# Shaping a nanobody against a Pedobacter glycolipid-binding domain

The target is a glycolipid-binding domain-containing protein from Pedobacter, possibly just one domain of it: MEQLQPETKQINLLWEGHHYKSVENCVVTIQEKGTEITAVVIGDSGEKPFRLDYTIRTNQKWETVFFDIKSQFDDQRVELSFESDGKGNWTDHGKPLEEFKGCIDIDISLTPFTNTLPIRRLGSKLKTEQEIKVIYFDILKQRVRPNLQAYIALTDFCYQYRNINNGYEALLTVDEQGLVVVYPSRFIRGTHVESNY

The starting binder is a 123-residue nanobody: QVQLQESGGGLVQAGGSLRVSCAASGRNFIISAFAWFRQAPGKEREFLAAMNSDGYTAYGDSVRGRFTISRDYAKNSVDLQLDGLRPEDTAVYYCAAYAYDPREDDGFSRAYWGQGTQVTVSS

Here is the predicted structure of the unmutated complex.
Amino acid sequence: MEQLQPETKQINLLWEGHHYKSVENCVVTIQEKGTEITAVVIGDSGEKPFRLDYTIRTNQKWETVFFDIKSQFDDQRVELSFESDGKGNWTDHGKPLEEFKGCIDIDISLTPFTNTLPIRRLGSKLKTEQEIKVIYFDILKQRVRPNLQAYIALTDFCYQYRNINNGYEALLTVDEQGLVVVYPSRFIRGTHVESNY
Amino acid sequence: QVQLQESGGGLVQAGGSLRVSCAASGRNFIISAFAWFRQAPGKEREFLAAMNSDGYTAYGDSVRGRFTISRDYAKNSVDLQLDGLRPEDTAVYYCAAYAYDPREDDGFSRAYWGQGTQVTVSS
Repeated sequence: MEQLQPETKQINLLWEGHHYKSVENCVVTIQEKGTEITAVVIGDSGEKPFRLDYTIRTNQKWETVFFDIKSQFDDQRVELSFESDGKGNWTDHGKPLEEFKGCIDIDISLTPFTNTLPIRRLGSKLKTEQEIKVIYFDILKQRVRPNLQAYIALTDFCYQYRNINNGYEALLTVDEQGLVVVYPSRFIRGTHVESNY
Repeated sequence: QVQLQESGGGLVQAGGSLRVSCAASGRNFIISAFAWFRQAPGKEREFLAAMNSDGYTAYGDSVRGRFTISRDYAKNSVDLQLDGLRPEDTAVYYCAAYAYDPREDDGFSRAYWGQGTQVTVSS
């Protein structure tokens, strides 16, 4: 008699931030019904320390259904938490957020983790360039806006990212899970440990 | 700003080889990655190969095993060795560089493109 049991895969990793001097510990917990991400980023911008804590939850399709962001920078503390149906309909404690309609993924400026969201969600559709709308969090400038972006897989492990609104372009190197290994000039992956239980 | 100059294109028989090169010039920029693309008439631009500043390489599926990217860091240049060429490899070959100014705080990366070099493969 043989039984298949659901496994939880956990990835515990570090990133070094090179544009801002920072270190991130990111823990990705993948389960059958969805994925939860928790992380802390500590760093320095212009001789001022910052701290960012975030939690993200996705469903099975890597559509974002919840996030919580807490930041501390320049004598300000900000907390922001939204829920979504995964289809671009967002609420703030039950109150609809019309501005973000059509945004499925989020993009948090101090971490490369959120680049994984469209990579995993879109999968093989990225064999051609895909334009997406995201909720963009500029943590240090304390701005939250919808943002148009484009992604294309050049290979299984190399993606071109483009910010349509400002023209930023970069090639991202990712691993088998779509987690960034190199974001040139901005982030490099450090220690990486996978566990199953 | 970065200027890119491709060279080394030309006419070659099927099964033959060419080396195309791309030299970057300019001031106050660091190149974080080079990439090669090609475009045949009436087709979309196709990715061929990339190499980032850490030496990590990537190749498109259609050229894996036939094309080899290499970089000369001292000259800010990148080569693409084209082996086993076929008539369907006929295209304009473009170099791209992703670069930023290390003196600016924003680390803003842009793509710069060369004018291309023609590669023609006869049967």

The site is mostly β-strand, including the target's Q160 and its stretch from G167 to L171, with loops contributing H19, P184 and S185. The nanobody meets it largely through CDR3, helped by CDR1, CDR2 and the framework residue F47. Numbering runs sequentially along each chain and follows no antibody scheme.

Every structure here is predicted, and every change in binding is a computational model's estimate rather than a measurement. Each mutant is built from and compared with the parent, meaning the best design so far. Substitutions are always in the nanobody.

## CDR3 and its neighbours on the target's strands

The first mutant carries Y to F at position 98, and predicted affinity falls. The tyrosine lies against the target's E169, A170 and L171 and hydrogen bonds to its Q160. Phenylalanine touches the same residues, and the binder's A33 now reaches target L171, but without a hydroxyl the bond to Q160 is gone. That loss is the likely cost.

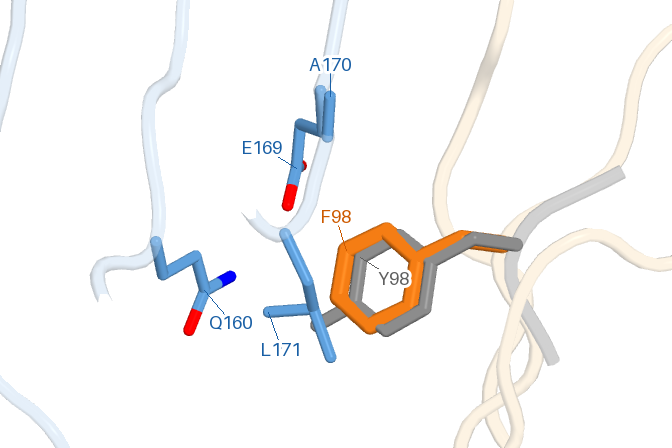
Y to F at position 98, with the old side chain in gray, the new one in orange and target residues Q160, E169, A170 and L171 in blue. Dashes in these pictures mark polar contacts in a single prediction; the description keeps to bonds found in a majority of the models.

With Y to W at position 98, predicted affinity is about the same. Tryptophan covers the same patch and forms a hydrogen bond to target E169 in place of the one to Q160. This suggests that the position suits an aromatic ring with a polar group, and that the partner can vary. The parent keeps its tyrosine.

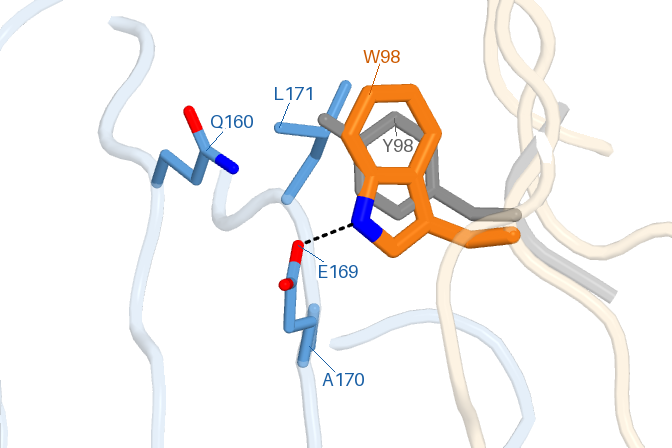
Y to W at position 98, beside target Q160, E169, A170 and L171.

The next mutant combines Y to V at position 56, D to N at position 106 and S to Y at position 109. Predicted affinity is far lower, and the model cannot place the nanobody reliably. In the parent, Y56 rests on target T173, D106 has backbone hydrogen bonds with target H19 and R186, and S109 pairs backbone to backbone with target E169. Losing the ring at 56 or crowding that pairing could each hurt, but the effects cannot be separated.

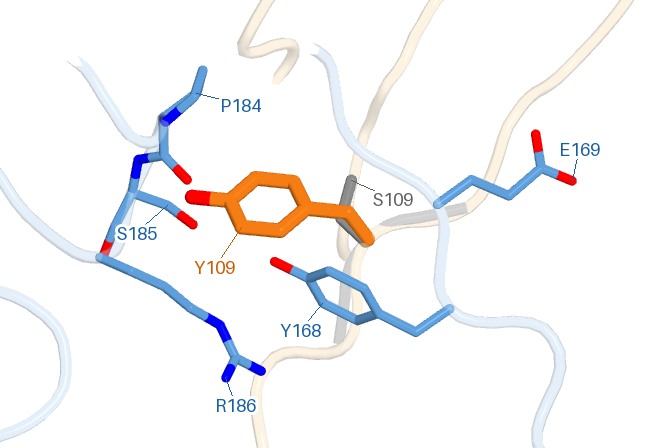
S to Y at position 109, laid onto the parent's pose near target Y168, E169, P184, S185 and R186.

Y to R at position 98 lowers predicted affinity sharply. No trustworthy complex emerges, so there are no new contacts to read. Arginine can donate hydrogen bonds, but its flexible, charged chain is probably a poor replacement for a ring lying over target A170 and L171.

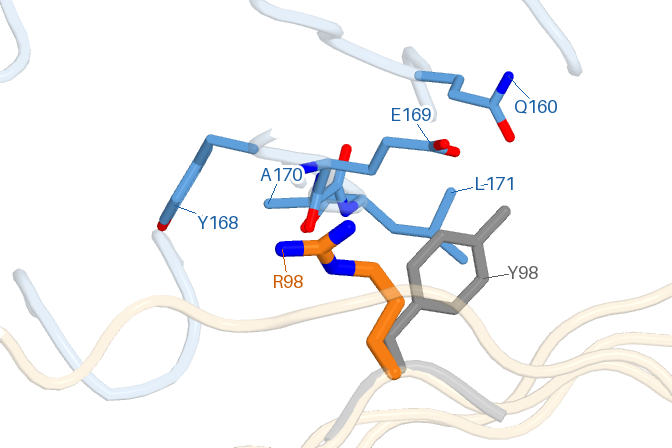
Y to R at position 98, overlaid on the parent's pose with target Q160 and Y168 through L171.

Another mutant brings together A to Q at position 58, D to G at position 105 and D to S at position 106. Predicted affinity falls steeply, and the binding mode becomes uncertain. The parent's small A58 sits against target C158, where glutamine may not fit. Replacing both aspartates could also reshape the part of CDR3 that hydrogen bonds to target H19 and R186.

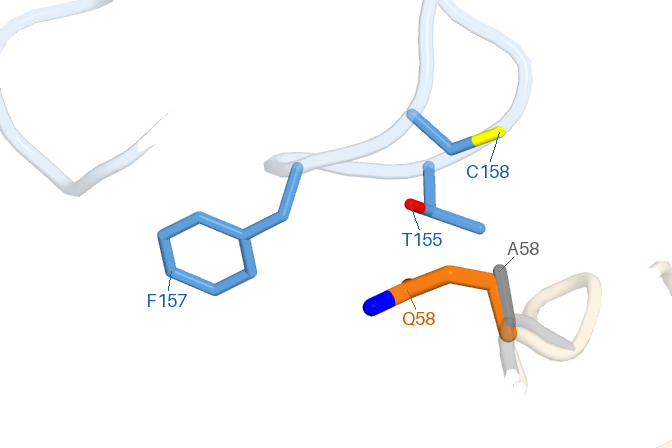
A to Q at position 58, placed on the parent's pose beside target T155, F157 and C158.

After Y to A at position 98, predicted affinity is much lower, and the nanobody has no convincing placement. A methyl group can neither span the tyrosine's patch nor hydrogen bond to target Q160. Taken together, the substitutions at 98 suggest that the ring matters most and its polar group adds to it.

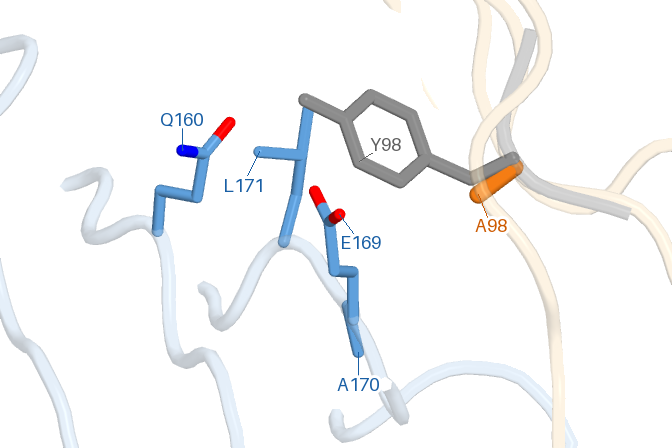
Y to A at position 98, superimposed on the parent's pose with target Q160, E169, A170 and L171.

Combining Y to F at position 100, D to G at position 106 and S to T at position 109 leaves predicted affinity essentially unchanged. F100 still touches target S185, G106 retains the backbone bonds with target H19 and R186, and T109 still pairs with target E169, although the binder's D105 loses its bond to H19. Main-chain contacts can survive a change of side chain, which may explain the tolerance. The parent stays as it is.

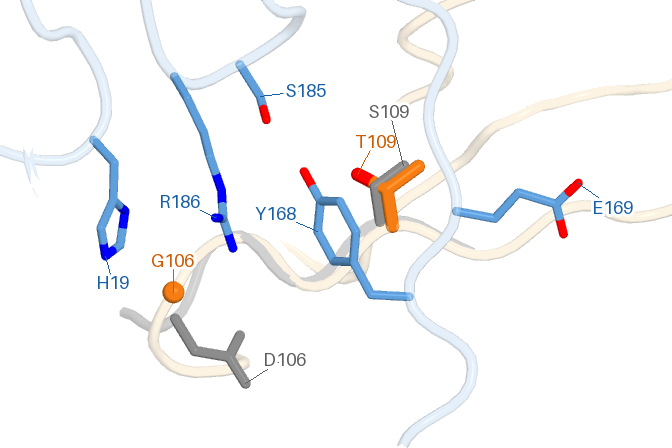
S to T at position 109 and D to G at position 106, with target H19, Y168, E169, S185 and R186.

For A to H at position 111, predicted affinity falls a long way. The alanine sits directly against target E169, and with histidine the model finds no dependable arrangement. There is probably too little room for a ring.

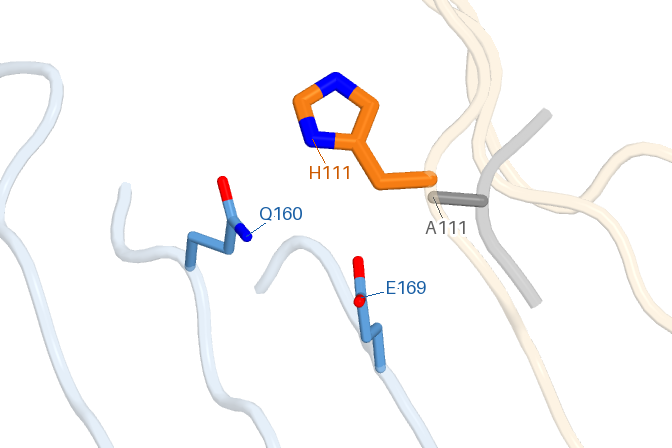
A to H at position 111, near target Q160 and E169.

## Around the target's H19 and V182

With G to D at position 107, predicted affinity rises. The glycine only grazes target H19, Y168, S185 and R186, whereas aspartate settles against H19. The binder's A33 also gains contact with target L171. A carboxylate is a plausible partner for histidine, and that closer contact may account for the gain. This mutant becomes the parent.

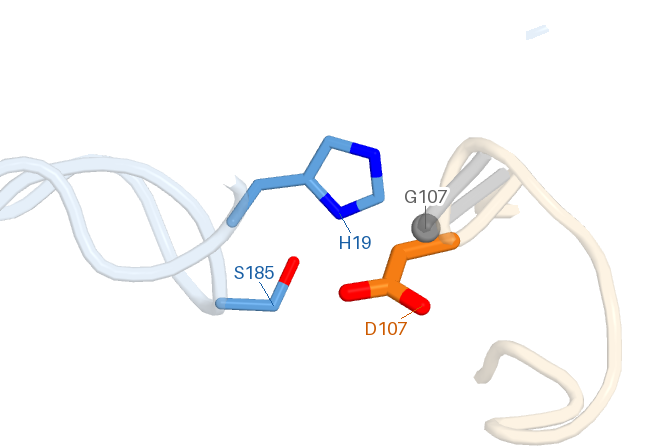
G to D at position 107, with target H19 and S185.

The next mutant has D to P at position 54, D to S at position 105 and D to W at position 106, and its predicted affinity is far lower. P54 meets target V182, W106 engages target H19 and R186, and the binder's R110 bonds to the backbone of target N166. However, S105 has no stable contact, Y98 loses its packing against target Q160, and F108 leaves target N166 and G167. The local gains seem to come at the expense of CDR3's wider fit.

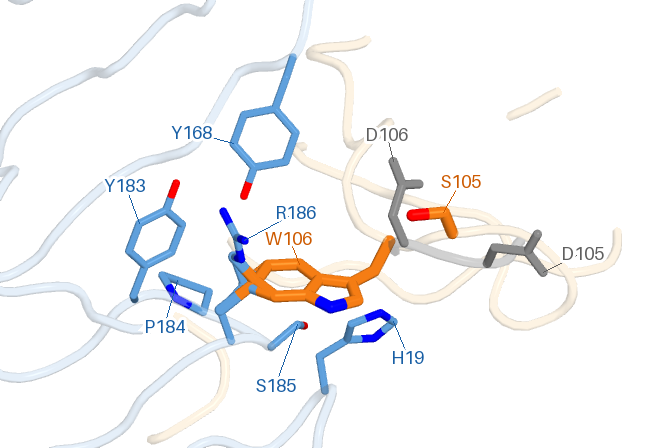
D to W at position 106 and D to S at position 105, with target H19, Y168 and Y183 through R186.

Together, S to F at position 32, D to W at position 106 and S to N at position 109 produce a large fall in predicted affinity. The complex is too uncertain to interpret. In the parent these positions meet target P184, R186 and E169 respectively, and each replacement is bulkier, so crowding is plausible. W106 is shared with the previous mutant but is never tested alone.

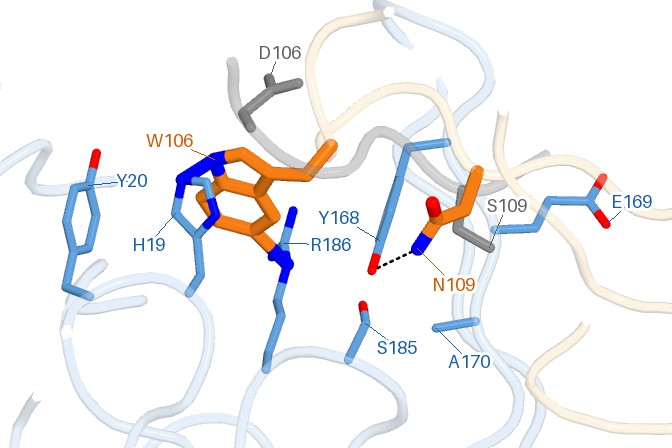
S to N at position 109 and D to W at position 106, among target residues including H19, Y168, E169 and R186.

D to E at position 54 gives higher predicted affinity. In CDR2, the aspartate scarcely reaches target V182 and I188, while glutamate lies against both. The charge is the same, so the extra methylene probably helps by reaching these nonpolar side chains. E54 joins D107 in the parent.

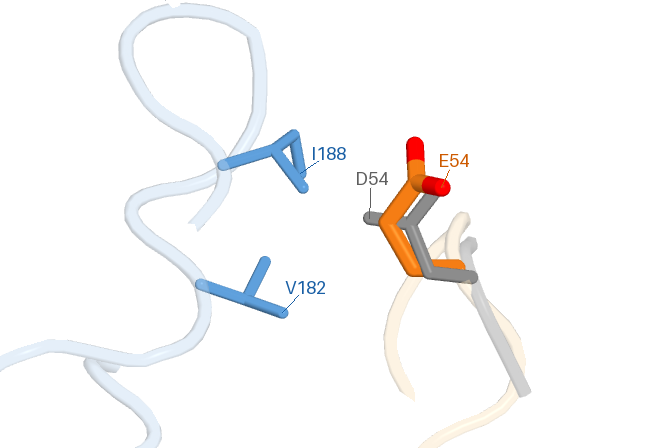
D to E at position 54, beside target V182 and I188.

## Around the target's P184 and S185, and along CDR2

Predicted affinity holds roughly steady with S to E at position 53. The serine has no lasting contact, while glutamate touches target P184 and hydrogen bonds to the backbone of S185. The cost of drawing a charge out of water may cancel the benefit. The substitution is not kept.

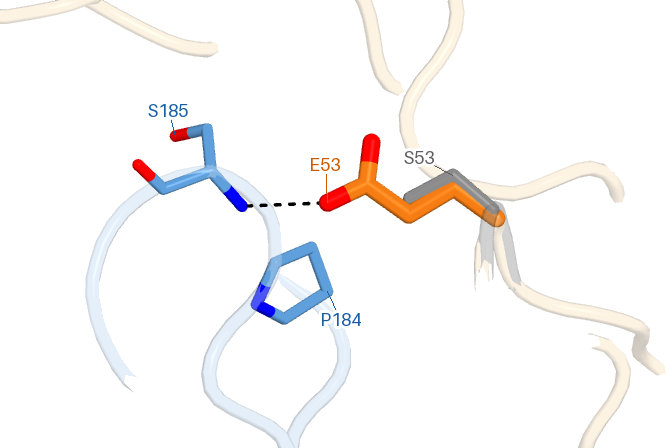
S to E at position 53, next to target P184 and S185.

The next mutant carries S to D at position 32, D to G at position 106 and D to G at position 107, and predicted affinity rises. In CDR1, D32 keeps serine's contact with target P184 and adds a hydrogen bond to S185. G106 has backbone bonds with target H19 and R186, where this parent's D106 reaches only R186. The restored G107 gives up the hydrogen bond that D107 makes to H19 in this parent.

Nearby contacts shift too. The binder's F108 trades target N166 and G167 for R186, S109 stops leaning on target Y168, and R110 picks up both Y168 and a bond to the backbone of N166. The new CDR1 bond and a more flexible CDR3 may both contribute, but neither is isolated. All three substitutions carry forward.

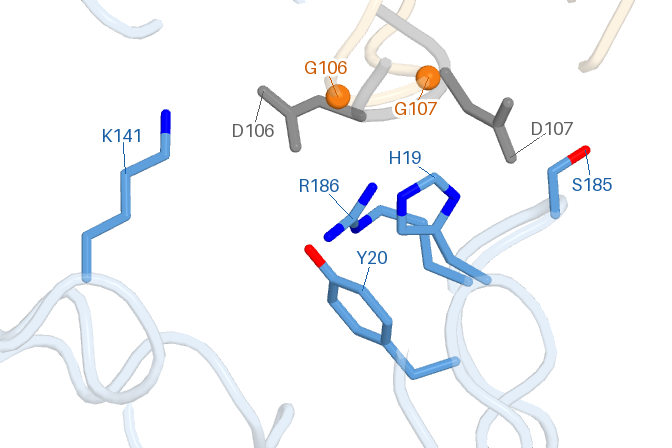
D to G at positions 106 and 107, with target H19, Y20, K141, S185 and R186.

With Y to R at position 100, predicted affinity is lower. Arginine keeps the contact with target S185 and even adds a hydrogen bond, so the contacts do not explain the result. Since phenylalanine is tolerated in an earlier combination, the ring may be what counts.

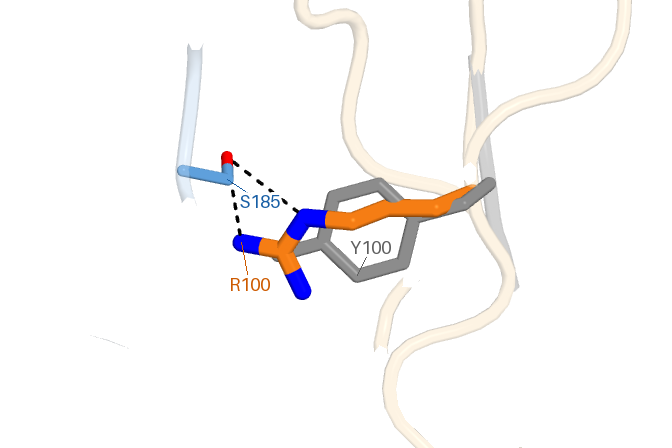
Y to R at position 100, beside target S185.

G to N at position 107 makes predicted affinity fall. Glycine just brushes target H19 and R186, while asparagine presses against H19 and bonds to the backbone of target S185. Size alone is an unlikely cause, because aspartate helps here in the starting design. The difference may lie in charge, or in a loop that now has glycine at 106.

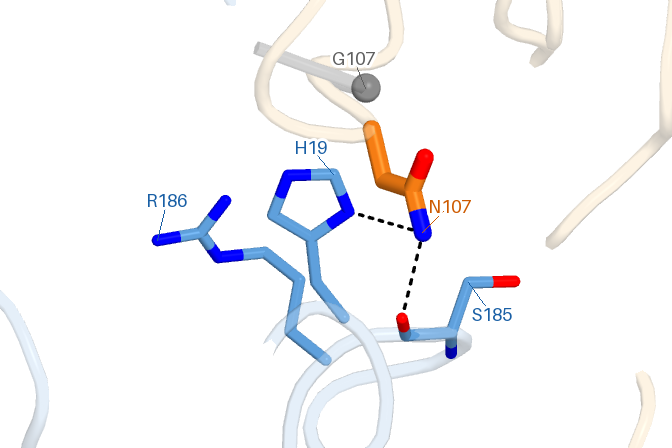
G to N at position 107, with target H19, S185 and R186.

For Y to N at position 59, predicted affinity hardly moves. Both side chains only skim target T155, so there appears to be little to gain or lose. The tyrosine stays.

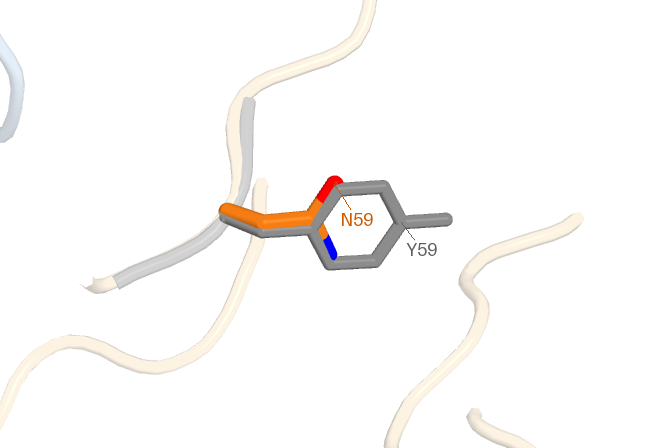
Y to N at position 59, with no target residue close enough to draw.

S to N at position 53 also leaves predicted affinity about level. Serine lightly touches target P184 in this parent, and asparagine forms a hydrogen bond to target S185, perhaps merely replacing one to water. The parent is retained.

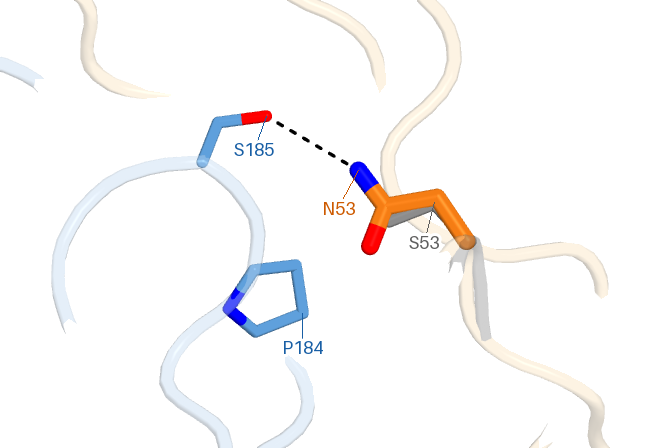
S to N at position 53, near target P184 and S185.

## The whole interface

The best design overall has this sequence: QVQLQESGGGLVQAGGSLRVSCAASGRNFIIDAFAWFRQAPGKEREFLAAMNSEGYTAYGDSVRGRFTISRDYAKNSVDLQLDGLRPEDTAVYYCAAYAYDPREDGGFSRAYWGQGTQVTVSS

It differs from the start by S to D at position 32, D to E at position 54 and D to G at position 106, with position 107 back at glycine. Its predicted affinity is far higher than the starting design's, and its interface is modelled with confidence.

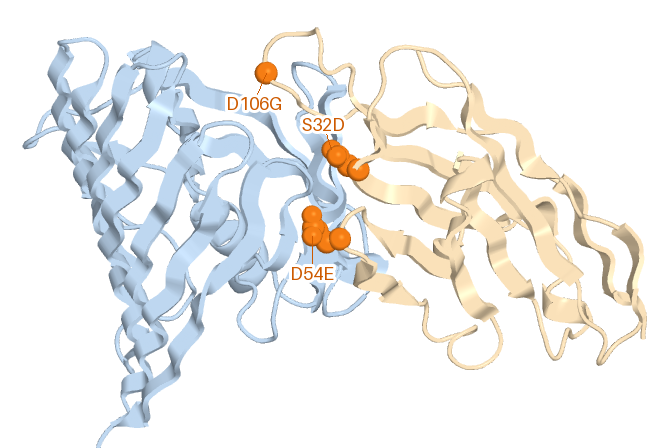
The final complex, with the target in pale blue, the binder in pale orange and the side chains that differ from the start as orange spheres.

On the target's strands, the predictions favor an aromatic residue that can hydrogen bond at binder position 98, either tyrosine or tryptophan. They also favor small residues beside target E169: serine or possibly threonine at 109 for the backbone pairing, and alanine at 111. The binder's F47, Y56, A58 and F108 supply further packing, though none is tested alone.

Elsewhere, they favor glutamate at 54 to reach target V182 and I188, and a ring at 100 against target S185. Aspartate at 32 is favored in combination with glycines at 106 and 107, while the substitutions tried at 53 and 59 make little difference.

The predictions argue against removing the ring at 98 or 100 and against adding bulk at 111. Less certainly, they disfavor larger residues at 32, 58, 106 and 109. An extra hydrogen bond is not enough reason to keep a substitution, since several appear here with no rise in predicted affinity.